Editing a minibinder against a Eubacteriales acetyltransferase

We start with a helical minibinder of 72 residues, modelled against a ribosomal protein N-acetylase from Eubacteriales. Every structure and outcome here is a computed view of the interface, and none comes from a laboratory measurement.

Target: MNITTSIDGLVIRSFRIEDAESYSKYANNYNIWRFLRDEFAHPFTLAHAKEYIEKICLPNESSYFAIDYQGTAIGDIHIVKQTDILRLSGFLGFWLAEEFWGKGIMTEAVKAVTKYAFEKLDLIRIFARVFSNNSASIRVLEKAGYELEGRFKNAIVKEGIILDQLQYAILKPLEK

Starting design: GFTPEDKEYLDVVRVALFHQGGFNEGAVLSKLSKFERKADPESKAKYRELKSYIESGDDRGAIDLIEKILAQ

This is the structural model for those sequences.
Amino acid sequence: MNITTSIDGLVIRSFRIEDAESYSKYANNYNIWRFLRDEFAHPFTLAHAKEYIEKICLPNESSYFAIDYQGTAIGDIHIVKQTDILRLSGFLGFWLAEEFWGKGIMTEAVKAVTKYAFEKLDLIRIFARVFSNNSASIRVLEKAGYELEGRFKNAIVKEGIILDQLQYAILKPLEK
Amino acid sequence: GFTPEDKEYLDVVRVALFHQGGFNEGAVLSKLSKFERKADPESKAKYRELKSYIESGDDRGAIDLIEKILAQ
């Protein structure tokens, strides 16, 4: 599965097991972990990457994607389809290797996956949750057209610091 | 006990708990409830405990219980 982007050399694609090497190298970074759940693996090992790719990504290749720059997996973007009364919603998650930050890459990835999800996944709403101090991810979501719909005050404690949890969402455009 | 199908699913949940955004709590709780209804009394108690960890956001408790189940 390939989703093209407007950036030369940047493709959003299904994972393959060979991605585990670069995935673990880039995910093993405190500056990524500090904006994620405590149980996100830290240190992030090759074994963690292989398990994730084999057990989560490959069985769900239409919803879990590698961010590929010039043939190398440098990040992760995925939609967790919700169930029951929430089944028309998708939960967006993503991260990008730190050396590739500040280049518009994640914004383009979020835009491309959002378009794909509305076109192919039977969703009418996509939402994301971010720590209130994660200004880079907030900016990415806003630039991709997501709007703040909830602020859950003092909902997070990370490394002893109390933070708000922000919820952003985007709605499928209405059809005439 | 726990069937091979149950253990395979619990292993997937364990991996998801180690990773951002791979966890749909509602879907997991629903699936665990289906397994619980078919389980023997001892396994039912462990499914209830696991659901309690997940509902309260105790990821470490959930992971530890799953690992114990998988080791058997």

The binder's first helix supplies much of the interface. Its D11 and R14 form salt bridges with target K55 and E51 respectively, though R14 also lies near the like charge of K55. Binder V15 rests against target E51, Y52 and K55. Further along, binder H19 nestles among target Y23, F40, F44 and Y52, and binder Q20 meets target L36, F40 and H78.

From the second helix, binder N24 hydrogen-bonds to the backbone of target K81. In the fourth, binder D59 pairs with target R37, while binder R60 and I63 lie against target E39. We compare each design with the best so far, the incumbent.

Q: How does predicted affinity change with V15M/G21S/R60N/I63Y?

A: It falls sharply, and the incumbent stays. The edits enlarge V15 in the binder's first helix, add a side chain to a loop glycine near target Y64, H78 and V80, and alter the fourth helix opposite target E39. No reliable pose emerges, and we cannot single out a culprit.

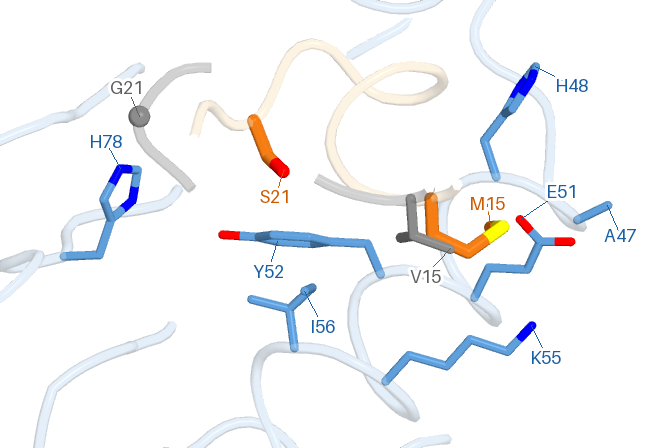
G21S and V15M are laid onto the earlier pose near target E51, Y52, K55 and H78, with old side chains gray, new ones orange and target residues blue. Throughout, dashed lines are the polar contacts of just the one model drawn; the text follows the consensus of the predictions, so the two can differ.

Q: What does Q20N do to binding?

A: It leaves predicted binding about the same, so we keep the incumbent. Asparagine is a carbon shorter than glutamine, yet this first-helix residue still touches target L36 and F40 and retains its backbone hydrogen bond to target H78. Either amide seems to fit.

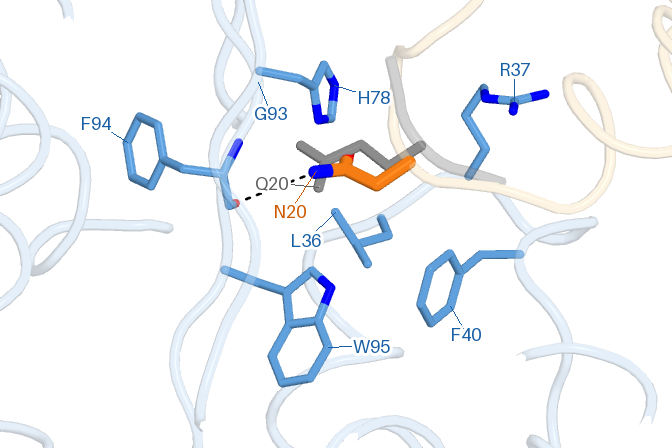
Q20N is shown among target L36, F40 and H78.

Q: Is V12F bad news for binding?

A: Yes, predicted binding suffers badly, and the edit is dropped. Binder V12, in the first helix, only grazes target K55 and I56. With phenylalanine the binder cannot be placed confidently, perhaps because there is no room for a ring.

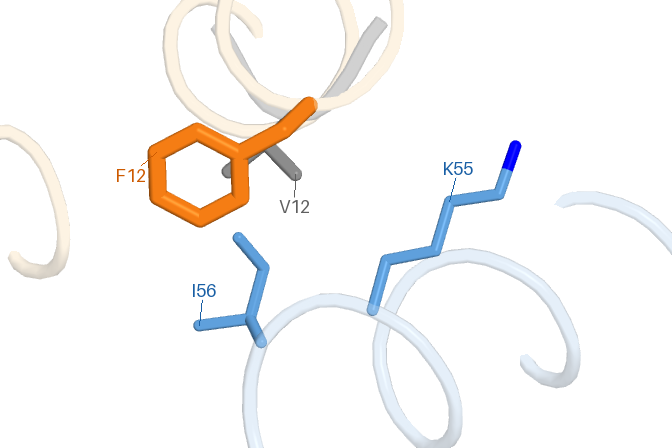
V12F appears beside target K55 and I56.

Q: Does V12G/A16S damage binding to the target?

A: It does; predicted binding is far weaker, and the incumbent stands. Both first-helix residues originally brush target I56, and the new pose is uncertain. Glycine and serine are poor helix formers and offer little nonpolar surface, so either edit could contribute.

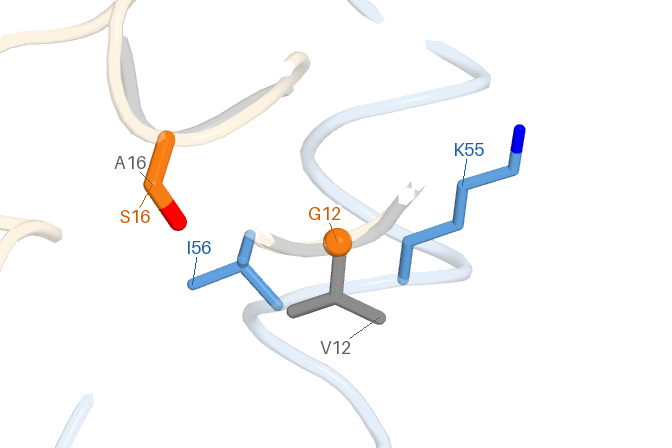
V12G and A16S are overlaid on the earlier pose by target K55 and I56.

Q: What happens to predicted affinity with D11W?

A: It drops steeply, so binder D11 stays. That aspartate lies against target K55 and complements its positive charge. Tryptophan yields no dependable pose, plausibly because it removes the charge while adding bulk.

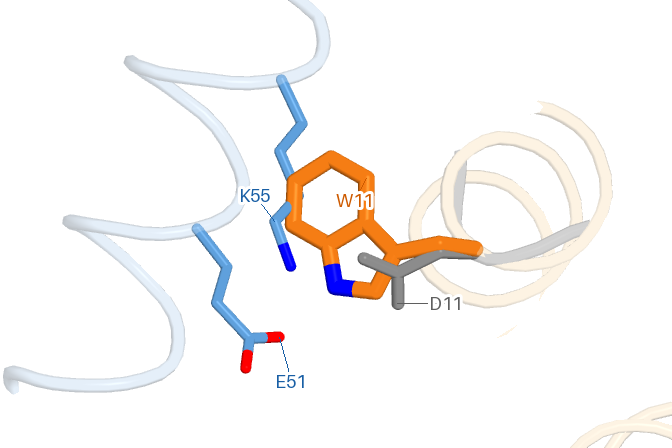
D11W is set on the earlier pose beside target E51 and K55.

Q: How does F18Y/R60P affect binding?

A: Predicted binding is essentially unchanged, and neither edit is kept. At binder position 18, in the first helix, a hydrogen bond between backbones shifts from target A41 to F40. Binder P60 still touches target E39 but loses arginine's salt bridge to it. Binder H19 also leaves target Y23, and binder I63 leaves target E39. These contacts may be dispensable, or the edits may offset each other.

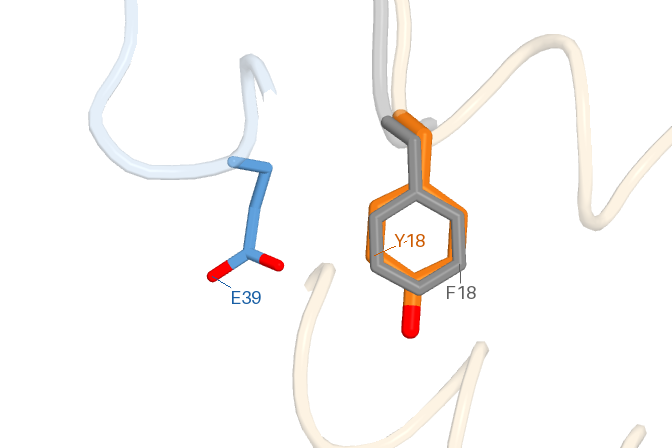
F18Y is drawn with target E39.

Q: Is F23E bad news for binding?

A: No, good news: predicted binding rises, and this design becomes the incumbent. Binder F23, in the second helix, has no lasting target contact. Glutamate hydrogen-bonds to target H78, rests against F91 and makes a backbone hydrogen bond to Q82. Its carboxylate probably suits the histidine while its carbon stem suits the aromatic ring. Meanwhile binder Q20 gains a hydrogen bond to target Y64, and binder H19 lets go of target Y23.

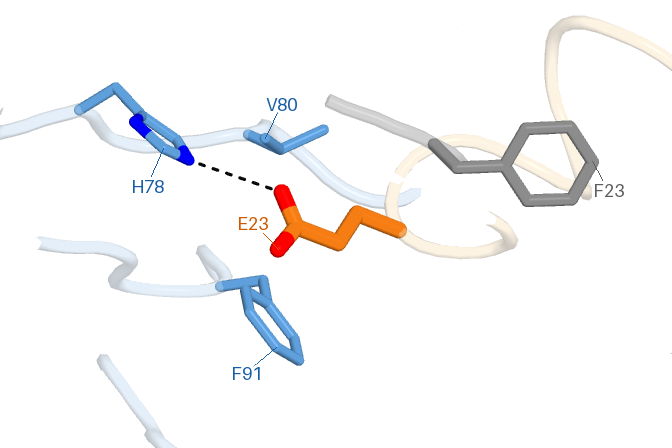
F23E is shown with target H78, V80 and F91.

Q: Does D11N/V15Y/A16S/E23Q harm binding?

A: It does; predicted binding suffers greatly, and the incumbent remains. The edits neutralize the binder's acids facing target K55 and H78, put a large ring where valine fits against target Y52 and I56, and make position 16 polar. With no trustworthy pose and everything changed together, we cannot divide the blame.

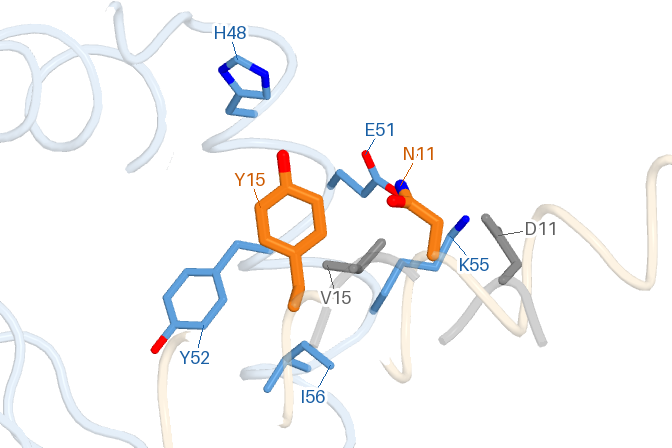
V15Y and D11N appear near target E51, Y52, K55 and I56.

Q: Which way does D11R move predicted affinity?

A: Far down, so we discard it. Arginine puts a positive charge where aspartate pairs with target K55, and no convincing pose results. Repulsion may contribute, but since tryptophan also fares badly, the lost salt bridge or the added size is the likelier shared cause.

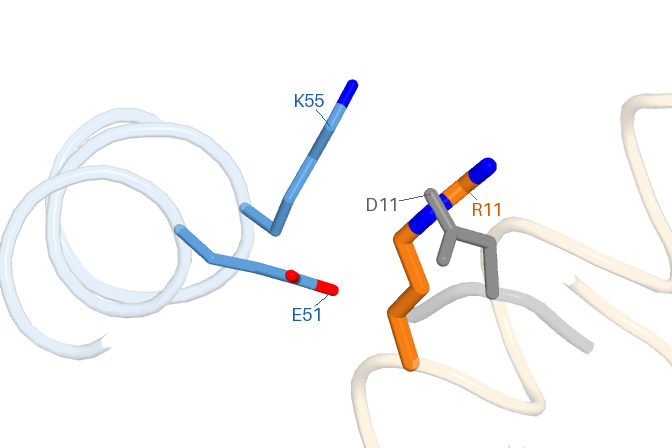
D11R is drawn beside target E51 and K55.

Q: What does R60Y do to binding?

A: It impairs predicted binding, and binder R60 stays. Tyrosine still leans on target E39 but cannot form the salt bridge. That loss is tolerated in F18Y/R60P, so other changes may matter: binder D59 loses its salt bridge to target R37, and binder E23 its backbone hydrogen bond to target Q82. New contacts from binder F18 and H19 apparently do not compensate.

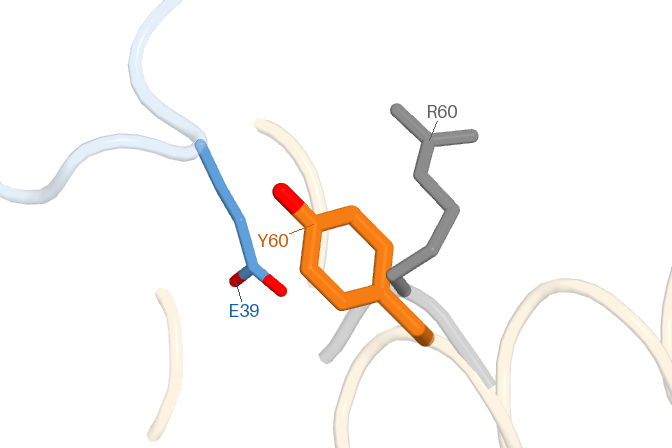
R60Y is shown next to target E39.

Q: Is G22D/K38S bad news for binding?

A: No, predicted binding rises, and both edits join the incumbent. Neither original second-helix residue holds a target contact. Binder D22 now lies against target R37 in a salt bridge, while binder S38 stays unengaged and binder Q20 loses target Y64. The new charge pair is a plausible cause, though neither edit is tested alone.

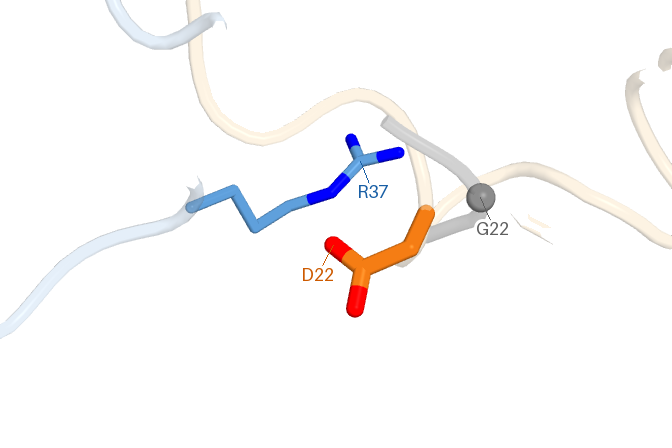
G22D appears with target R37.

Q: Does F18M/H19N/E55R/K68E damage binding?

A: It doesn't; predicted binding improves, and all four edits carry forward. Binder M18 loses the backbone hydrogen bond to target A41 and merely skims that loop. Binder N19 keeps histidine's contact with target Y52 but gives up F40 and F44. Binder positions 55 and 68, in the third and fourth helices, have no steady contact before or after. Binder N24 trades target V80 for a hydrogen bond to Y64, but the contacts do not clearly explain the gain.

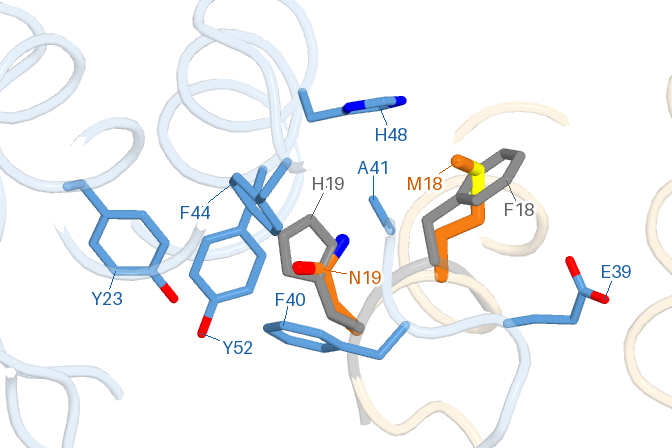
H19N and F18M are shown among target F40, A41, F44 and Y52.

Q: How does predicted affinity respond to R14K/D22G/E23F/I66L?

A: It falls a long way, and the incumbent holds. The binder loses the acids that engage target R37 and H78, and its pose becomes uncertain. R14K preserves the charge facing target E51, and I66L alters a residue without steady contact, so the acids are the natural, though unproven, suspects.

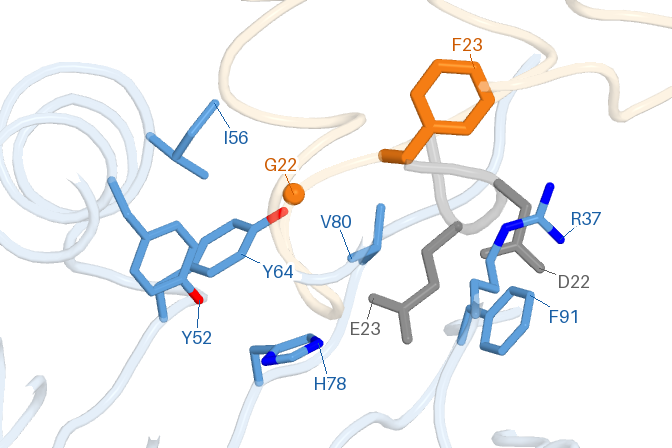
E23F and D22G are laid onto the earlier pose near target R37, H78, V80 and F91.

Q: What effect does N19H/D22G/E23F/N24D have on binding?

A: It severely impairs predicted binding and is set aside. Binder H19 regains target Y23, F40 and F44, and binder D24 hydrogen-bonds to target T83. However, binder G22 and F23 only brush the surface around target V80, with the bonds to target R37, H78 and Q82 from these positions gone. Those losses seem to outweigh the gains.

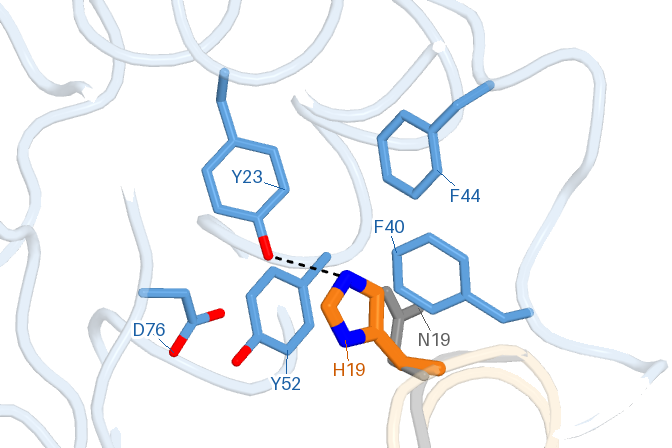
N19H is drawn among target Y23, F40, F44 and Y52.

Q: Is M18F/N19H/D22G/E23F bad news for binding?

A: Yes, predicted binding suffers heavily, and we keep the incumbent. These edits restore starting residues. Binder F18 recovers its backbone bond to target A41, binder H19 reaches target F44, and binder G22 makes a backbone hydrogen bond to target Y64. Again the acids facing target R37 and H78 are missing, which strengthens our suspicion.

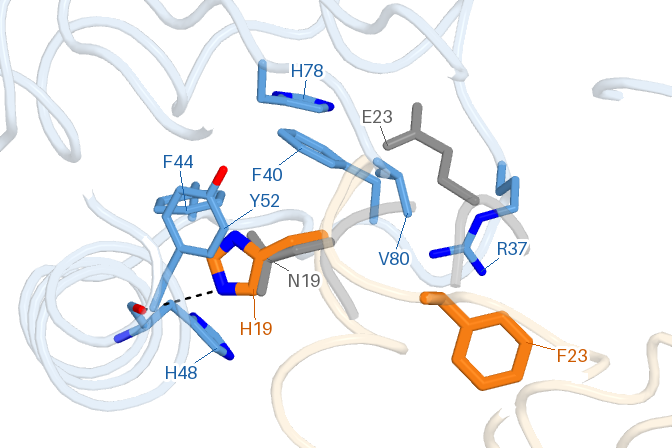
N19H and E23F appear with target R37, F44, Y52, H78 and V80.

Q: Does E23Y hurt binding to the target?

A: It does; predicted binding weakens, so binder E23 stays. Tyrosine loses glutamate's contacts with target H78, Q82 and F91 and scarcely reaches V80. Binder D22 shifts to target H78, giving up its salt bridge to target R37. Together with F23E, this suggests the site prefers a flexible acid to an aromatic ring.

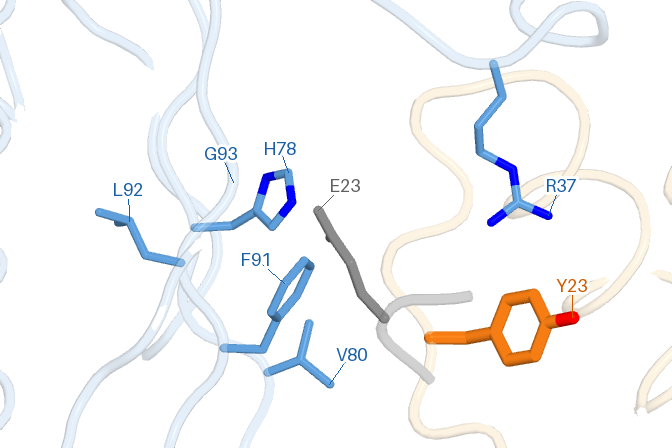
E23Y is shown near target R37, H78, V80 and F91.

Q: How does predicted affinity change with L17V?

A: It rises, making this design the incumbent. Binder L17, in the first helix, only grazes target E39, and valine has no steady contact, so direct contacts do not explain the gain. The smaller residue may let the binder settle differently: binder M18 gains a backbone hydrogen bond with target F40, and binder Q20 bonds to target Y64 as binder N24 moves to target V80.

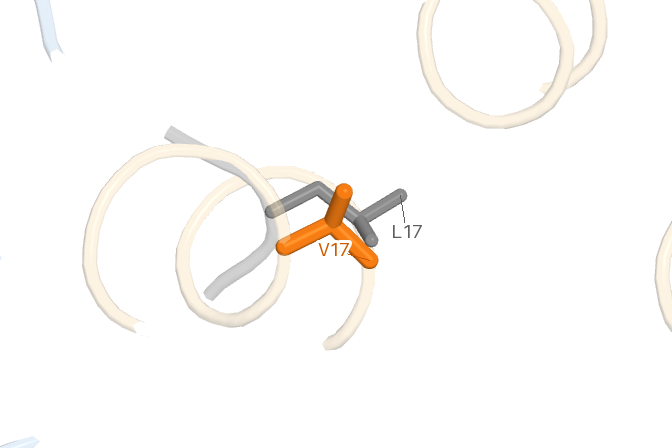
L17V is shown with no target residue near enough to draw.

This last design is the best overall, predicted to bind far better than the start. It carries L17V/F18M/H19N/G22D/F23E/K38S/E55R/K68E, and its interface is modelled with confidence.

Final design: GFTPEDKEYLDVVRVAVMNQGDENEGAVLSKLSKFERSADPESKAKYRELKSYIRSGDDRGAIDLIEEILAQ

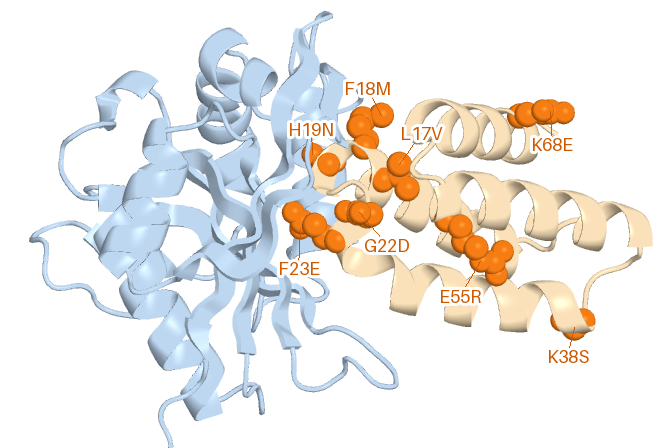
The final complex shows the target in pale blue and the binder in pale orange, with side chains that differ from the start as orange spheres.

So what does this target want? The predictions favor acids early in the binder's second helix. The clearest evidence is for glutamate at 23, which bonds to target H78 and Q82 and lies against V80 and F91. Aspartate at 22, never tested alone, ends up in salt bridges with target R37 and R129.

Along the binder's first helix, the favored design keeps D11 opposite target K55, R14 opposite target E51, and a compact, nonpolar V15 against target Y52 and I56. Valine is preferred to leucine at binder position 17, position 18 engages the target through its backbone, and amides at 19 and 20 meet target Y52 and Y64. In the fourth helix, binder D59 and R60 complement target R37 and E39, with binder I63 alongside.

The predictions argue against bulky or positive replacements at binder position 11, phenylalanine at 12, glycine at 12 combined with serine at 16, aromatic rings at 23, and tyrosine at 60. On this surface they generally favor well-placed charges and modest side chains over added bulk.